# A nanobody against a Hymenobacter DUF5659 protein

The starting design was a 122-residue nanobody against the DUF5659 domain-containing protein of Hymenobacter sp. PAMC 26628. None of these binders was made or tested; all structures and binding effects were computed.

Target sequence, possibly one domain of the protein: MGFTQSATALEAATIFSSFNINNILVQYTDDDSVMFEFLQAGTYFLLEVFGDGDIAYLRRQGREEPVAYDIRREDLYTTIESMYAAIVGSNVQQ

Starting nanobody: QVQLQESGGGLVQAGGSLRLSCAAAGRDSRILSMGWFRQAPGKEREFVGTMRMFTGRTYYADSVKGRFIISRDNAKNTVYLQMNSLKPEDTAVYYCAAKAFVSGTRSFEEYWGQGTQVTVSS

Modelled complex:
């Protein structure tokens, strides 16, 4: 299957690596997206980067209703940073 | 645990239109996205388009952009594929697919329908 990874997906992977987040699973899907999944401290996280560069974020704590919304590319770093902060249980504000 | 039922396929002349439907059923599930794939004889299955069900945003393959429109019935887990300006190369079996959380899972799973035939004659 030949397809072109978006620059946004590569940027996301780089940011995830910088935070040393455990259990990251990267999947390329048939619907032309790259999914970054991980489960940490009972919370499931999903960042999905589509072929046009659109970004969807989803978080699910335990079996509760998921929280999901679109994010802008310029918010990618701060979004991943907030995922990391939430994972470590830190009350370091931001 | 999610069951998908496609309908609406058939034979249509080039330049015509068809509307496909996909209804999702299943207990204790939350559907993240629903979309469409197609497979022509002797070819690999290809992506057509998808809708993120939490926001309604859509995304399409370049080959159908501007001609195909995905919509939904907000009161039901049902999506539609409106196919306009059909061409013979759109001839394929069209499959509905869904990404969903179901009871007892920690991440999403993918579910597929049985497919519906669309044939576009010149």

Numbering is sequential along each chain, not an antibody scheme.

The nanobody lay across the target's strands. In CDR2, R52 and R57 paired with target D54. In CDR3, K99 bridged target D31 and E48, while F101 rested against target Y44, L58, R60 and P66. Framework residues F37 and F47 covered the target's acidic loop around D31, and R30 in CDR1 reached target E65. Each trial mutated the best design so far, the parent.

## Trial 1: E110Y

With E110Y in place, the binder was predicted to bind far better. The glutamate had no stable partner, whereas the tyrosine packed against and hydrogen-bonded to target D30 and D31, and the pose shifted. Removing a negative charge near this acidic loop probably helped too. This became the parent.

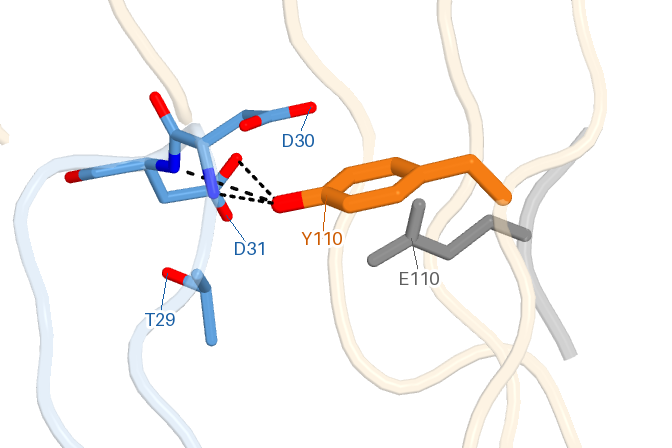
E110Y beside target T29, D30 and D31, with the old side chain gray, the new one orange and target residues blue. Each close-up shows one of several predicted models, with close polar atoms joined by dashes; the description keeps to bonds found in a majority of the models.

## Trial 2: R106K and F108G

R106K and F108G sent predicted binding far below the parent's. R106 had touched target N23, L25, E37 and F38; lysine kept only L25. Glycine gave up F108's packing against target Q27, T29 and M35. Either loss could have been responsible.

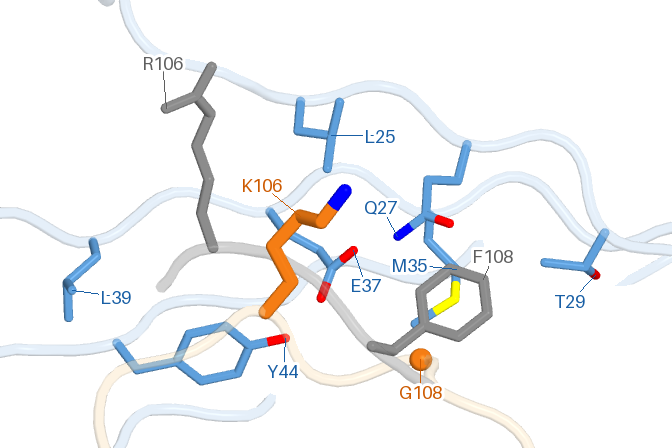
R106K and F108G with target L25, Q27, T29, M35 and E37.

## Trial 3: T50W

T50W made modelled binding much weaker. The threonine had rested against target D31, and the mutant could not be placed reliably. An indole may simply have been too bulky there.

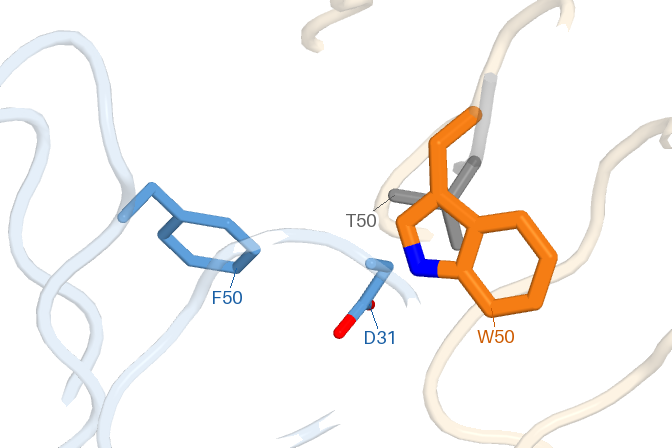
T50W with target D31 and F50.

## Trial 4: K99N and F101L

With K99N and F101L, the binder was expected to bind far less tightly. K99 had paired with target D31 and E48, and F101 had lain against target Y44 and R60. No dependable pose emerged. The lost charge was a plausible cause, inseparable here from the lost ring.

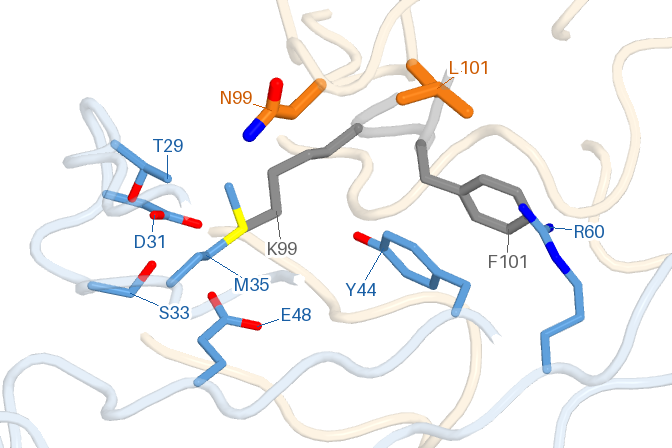
K99N and F101L with target D31, Y44, E48 and R60.

## Trial 5: F108L

My reading of the prediction was that F108L weakened binding. Phenylalanine had spanned target Q27, T29 and M35, while leucine reached only M35. In this parent, the broader side chain apparently covered the strands better.

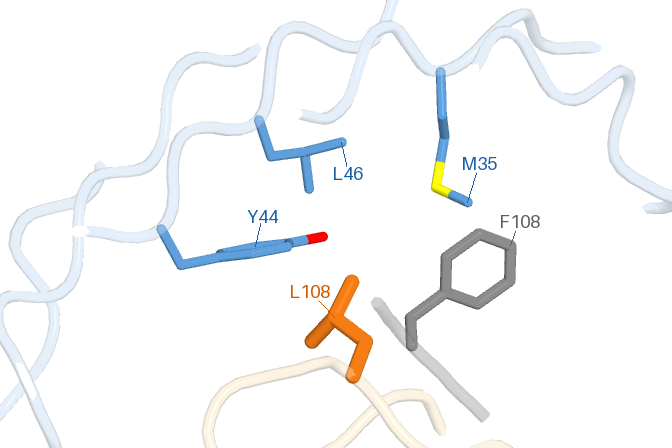
F108L near target M35, Y44 and L46, with the old binder laid onto the new pose.

## Trial 6: S103P and T105S

With S103P and T105S in place, the binder was predicted to bind better. The contacts did not explain why: position 103 still had no lasting partner, and 105 still only grazed target L39 and Y44. Proline may have stiffened CDR3, but it was not tried alone. Both mutations were carried forward.

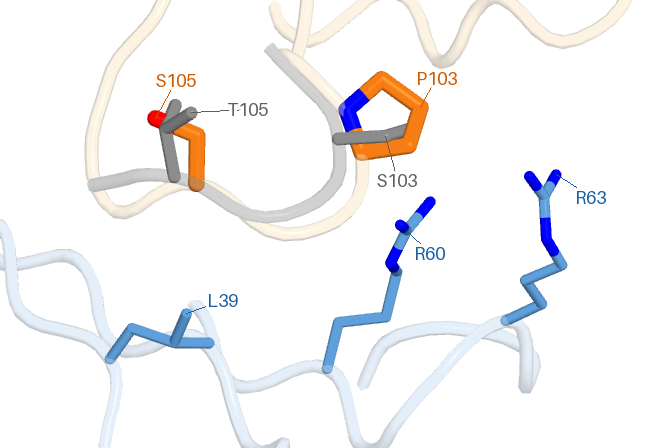
S103P and T105S with target L39, R60 and R63.

## Trial 7: R106N

R106N brought computed binding down relative to the parent. Arginine had hydrogen-bonded to the backbone of target N23 and lain along L25, E37 and F38. Asparagine touched target Y44 instead, and was probably too short to replace that reach.

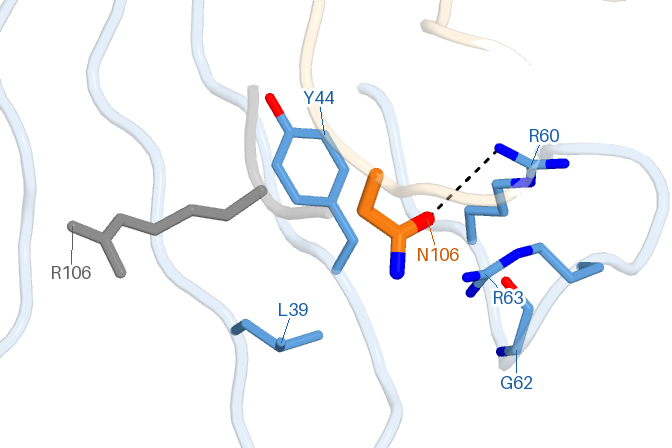
R106N near target L39, Y44 and R60, with the old binder laid onto the new pose.

## Trial 8: L32Y, R57S, S107F and F108L

L32Y, R57S, S107F and F108L together made predicted binding stronger. Y32 kept leucine's packing against target L46 and L58 and added a hydrogen bond to E48. F107 settled onto target L25, E37 and F38, a surface serine had hardly reached. S57 traded salt bridges with target D54 and D70 for a hydrogen bond to D70. L108 lost target Q27 and T29, kept M35 and gained a backbone hydrogen bond to E37. All four entered the parent, although F108L alone had been unfavorable; its new neighbors may have offset or altered its cost.

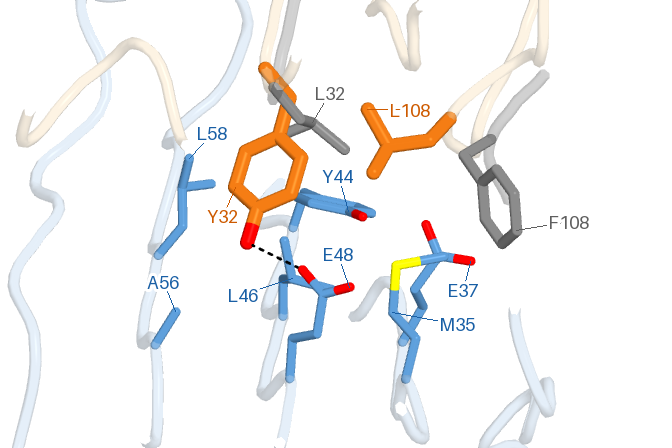
F108L and L32Y with target M35, E37, L46, E48 and L58.

## Trial 9: Y32F

With Y32F, the binder was expected to bind much less tightly. The ring still lay against target L46 and L58, but the hydrogen bond to E48 vanished, and binder L108 lost its hold on target M35 and E37. Since only a hydroxyl had been removed, its bond was probably an important anchor.

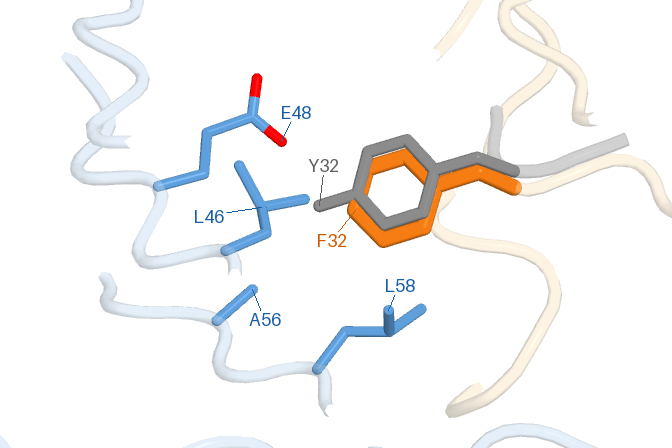
Y32F with target L46, E48, A56 and L58.

## Trial 10: F54W, Y59P, F101I and Y110D

Judging from the model, F54W, Y59P, F101I and Y110D greatly weakened binding. W54 kept the same partners, and I101 still met target Y44. Proline, however, gave up Y59's hydrogen bonds to target D32 and G51, and D110 lost the bond to target Q27 while putting an acid back near an acidic surface. These last two looked the likeliest culprits, though neither was isolated.

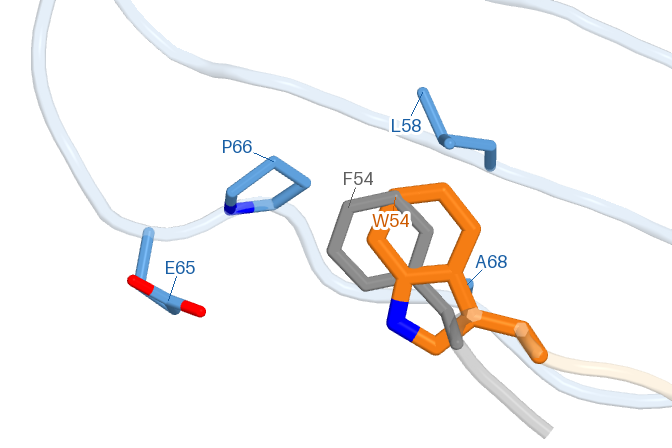
F54W with target L58, E65, P66 and A68.

## Trial 11: R30Y, S57R, Y59I and K99Q

Carrying R30Y, S57R, Y59I and K99Q, the binder was predicted to bind worse. In a shifted pose, Y30 exchanged a salt bridge with target E65 for packing against L58 and P66, and R57 paired with target D52 and D54. These gains apparently could not offset losing Y59's hydrogen bonds and K99's bridges to target D31 and E48.

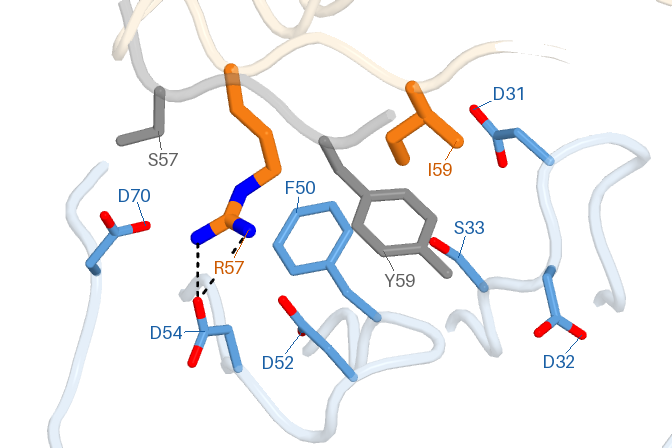
Y59I and S57R with target D31, D32, F50, D52 and D54.

## Trial 12: R106M

R106M left computed binding about level with the parent, which was retained. By now the arginine only packed against target L39; methionine did likewise and also reached G62. In this setting, length seemed to matter more than charge.

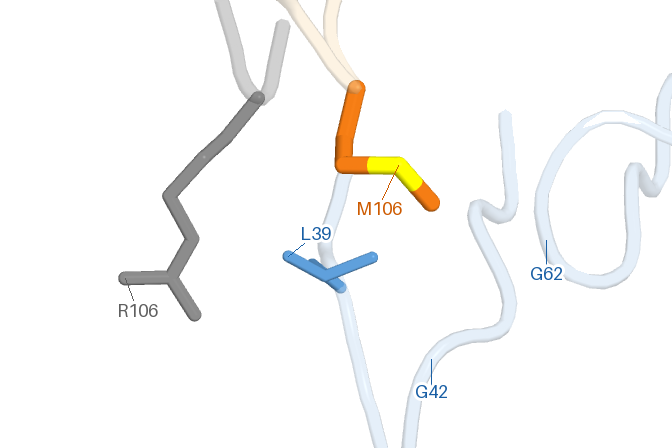
R106M with target L39, G42 and G62.

## Trial 13: K99R

K99R made little difference to predicted binding. Arginine preserved lysine's salt bridges to target D31 and E48, suggesting that either cation could serve between these acids. The parent kept its lysine.

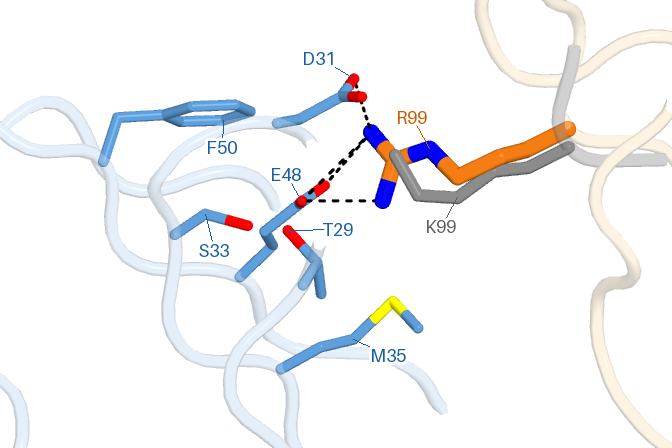
K99R with target T29, D31, M35 and E48.

## Trial 14: Y32W and R52M

With Y32W and R52M, the binder was expected to bind far less tightly. Tryptophan retained the packing and the hydrogen bond to target E48. Methionine still lay against target F50 and A56 but lost arginine's salt bridges to D54 and D70. That loss was the simpler explanation, though tryptophan's bulk could also have contributed.

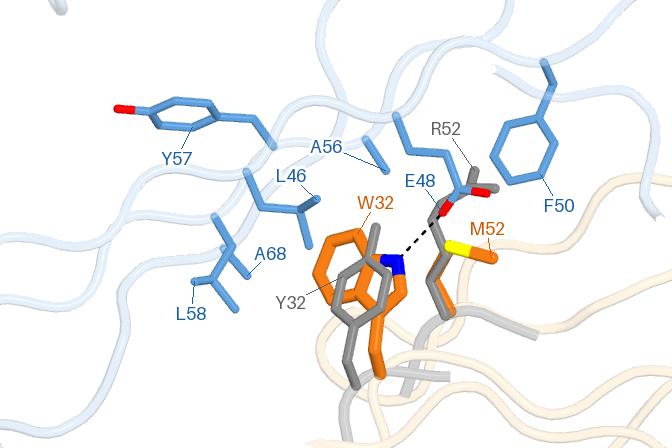
Y32W and R52M with target L46, E48, F50, A56 and L58.

## Trial 15: T50S, F54E, F107N and L108Y

I took from the prediction that T50S, F54E, F107N and L108Y sharply weakened binding. There was no trustworthy pose to inspect. F54 had covered target L58, P66 and A68, and F107 target L25, E37 and F38, so polar replacements plausibly removed hydrophobic packing at both sites.

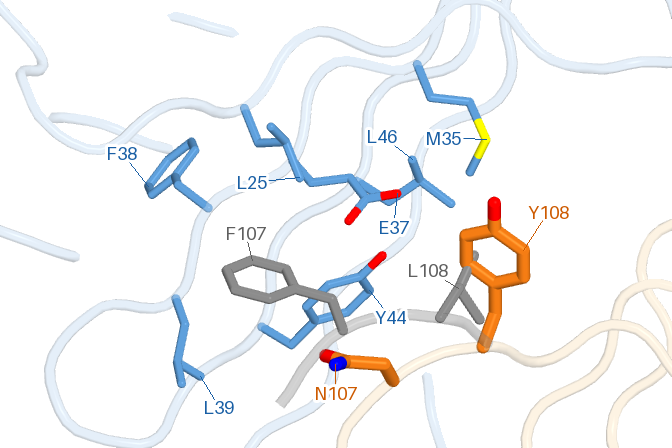
L108Y and F107N with target L25, M35, E37 and F38.

## Trial 16: R52S, F54M, Y59W and L108E

With R52S, F54M, Y59W and L108E in place, the binder was predicted to bind far worse. Its placement was too uncertain to assign new contacts. Serine could not have supplied R52's salt bridges, and glutamate put an acid where L108 had met target M35 and E37, but no single mutation could be blamed.

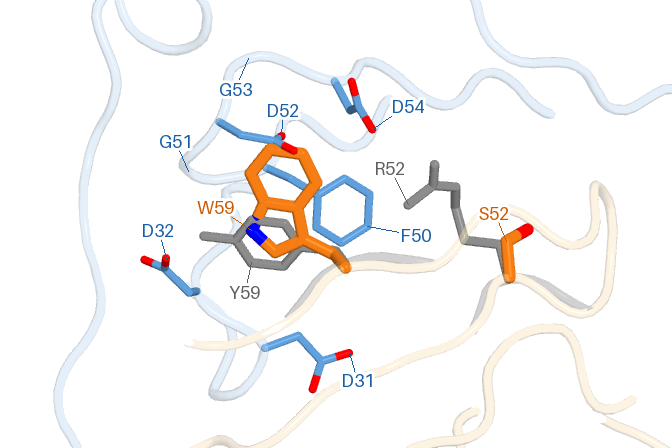
Y59W and R52S near target D32, F50, D52 and D54, with the variant laid onto the earlier design's pose.

## The final design

The best design came from trial 8 and carried L32Y, R57S, S103P, T105S, S107F, F108L and E110Y. It was predicted to bind far better than the start, with a confidently modelled interface.

Final nanobody: QVQLQESGGGLVQAGGSLRLSCAAAGRDSRIYSMGWFRQAPGKEREFVGTMRMFTGSTYYADSVKGRFIISRDNAKNTVYLQMNSLKPEDTAVYYCAAKAFVPGSRFLEYYWGQGTQVTVSS

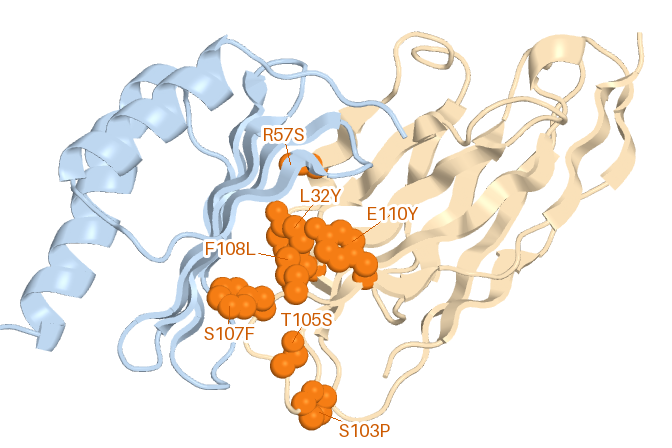
The final complex, with the target pale blue, the binder pale orange and side chains that differ from the start as orange spheres.

## What this target wants

The predictions favored a binder that met the target's acids with cations and hydrogen-bond donors. That meant lysine or arginine at binder position 99 for target D31 and E48, and probably arginine at 52 for target D54 and D70. Tyrosine, which can both pack and hydrogen-bond, was favored at binder positions 32 and 110 by single mutations, and at 59 only by combined ones.

Around these, the models preferred hydrophobic cover of the strands: phenylalanines at binder positions 54, 101 and 107, again judged from combinations, phenylalanine or leucine at 108 depending on its neighbors, and a long side chain at 106. They argued against an acid at 110, tryptophan at 50, removing the hydroxyl at 32, and combinations that neutralized 52 or 99 or made the hydrophobic positions polar.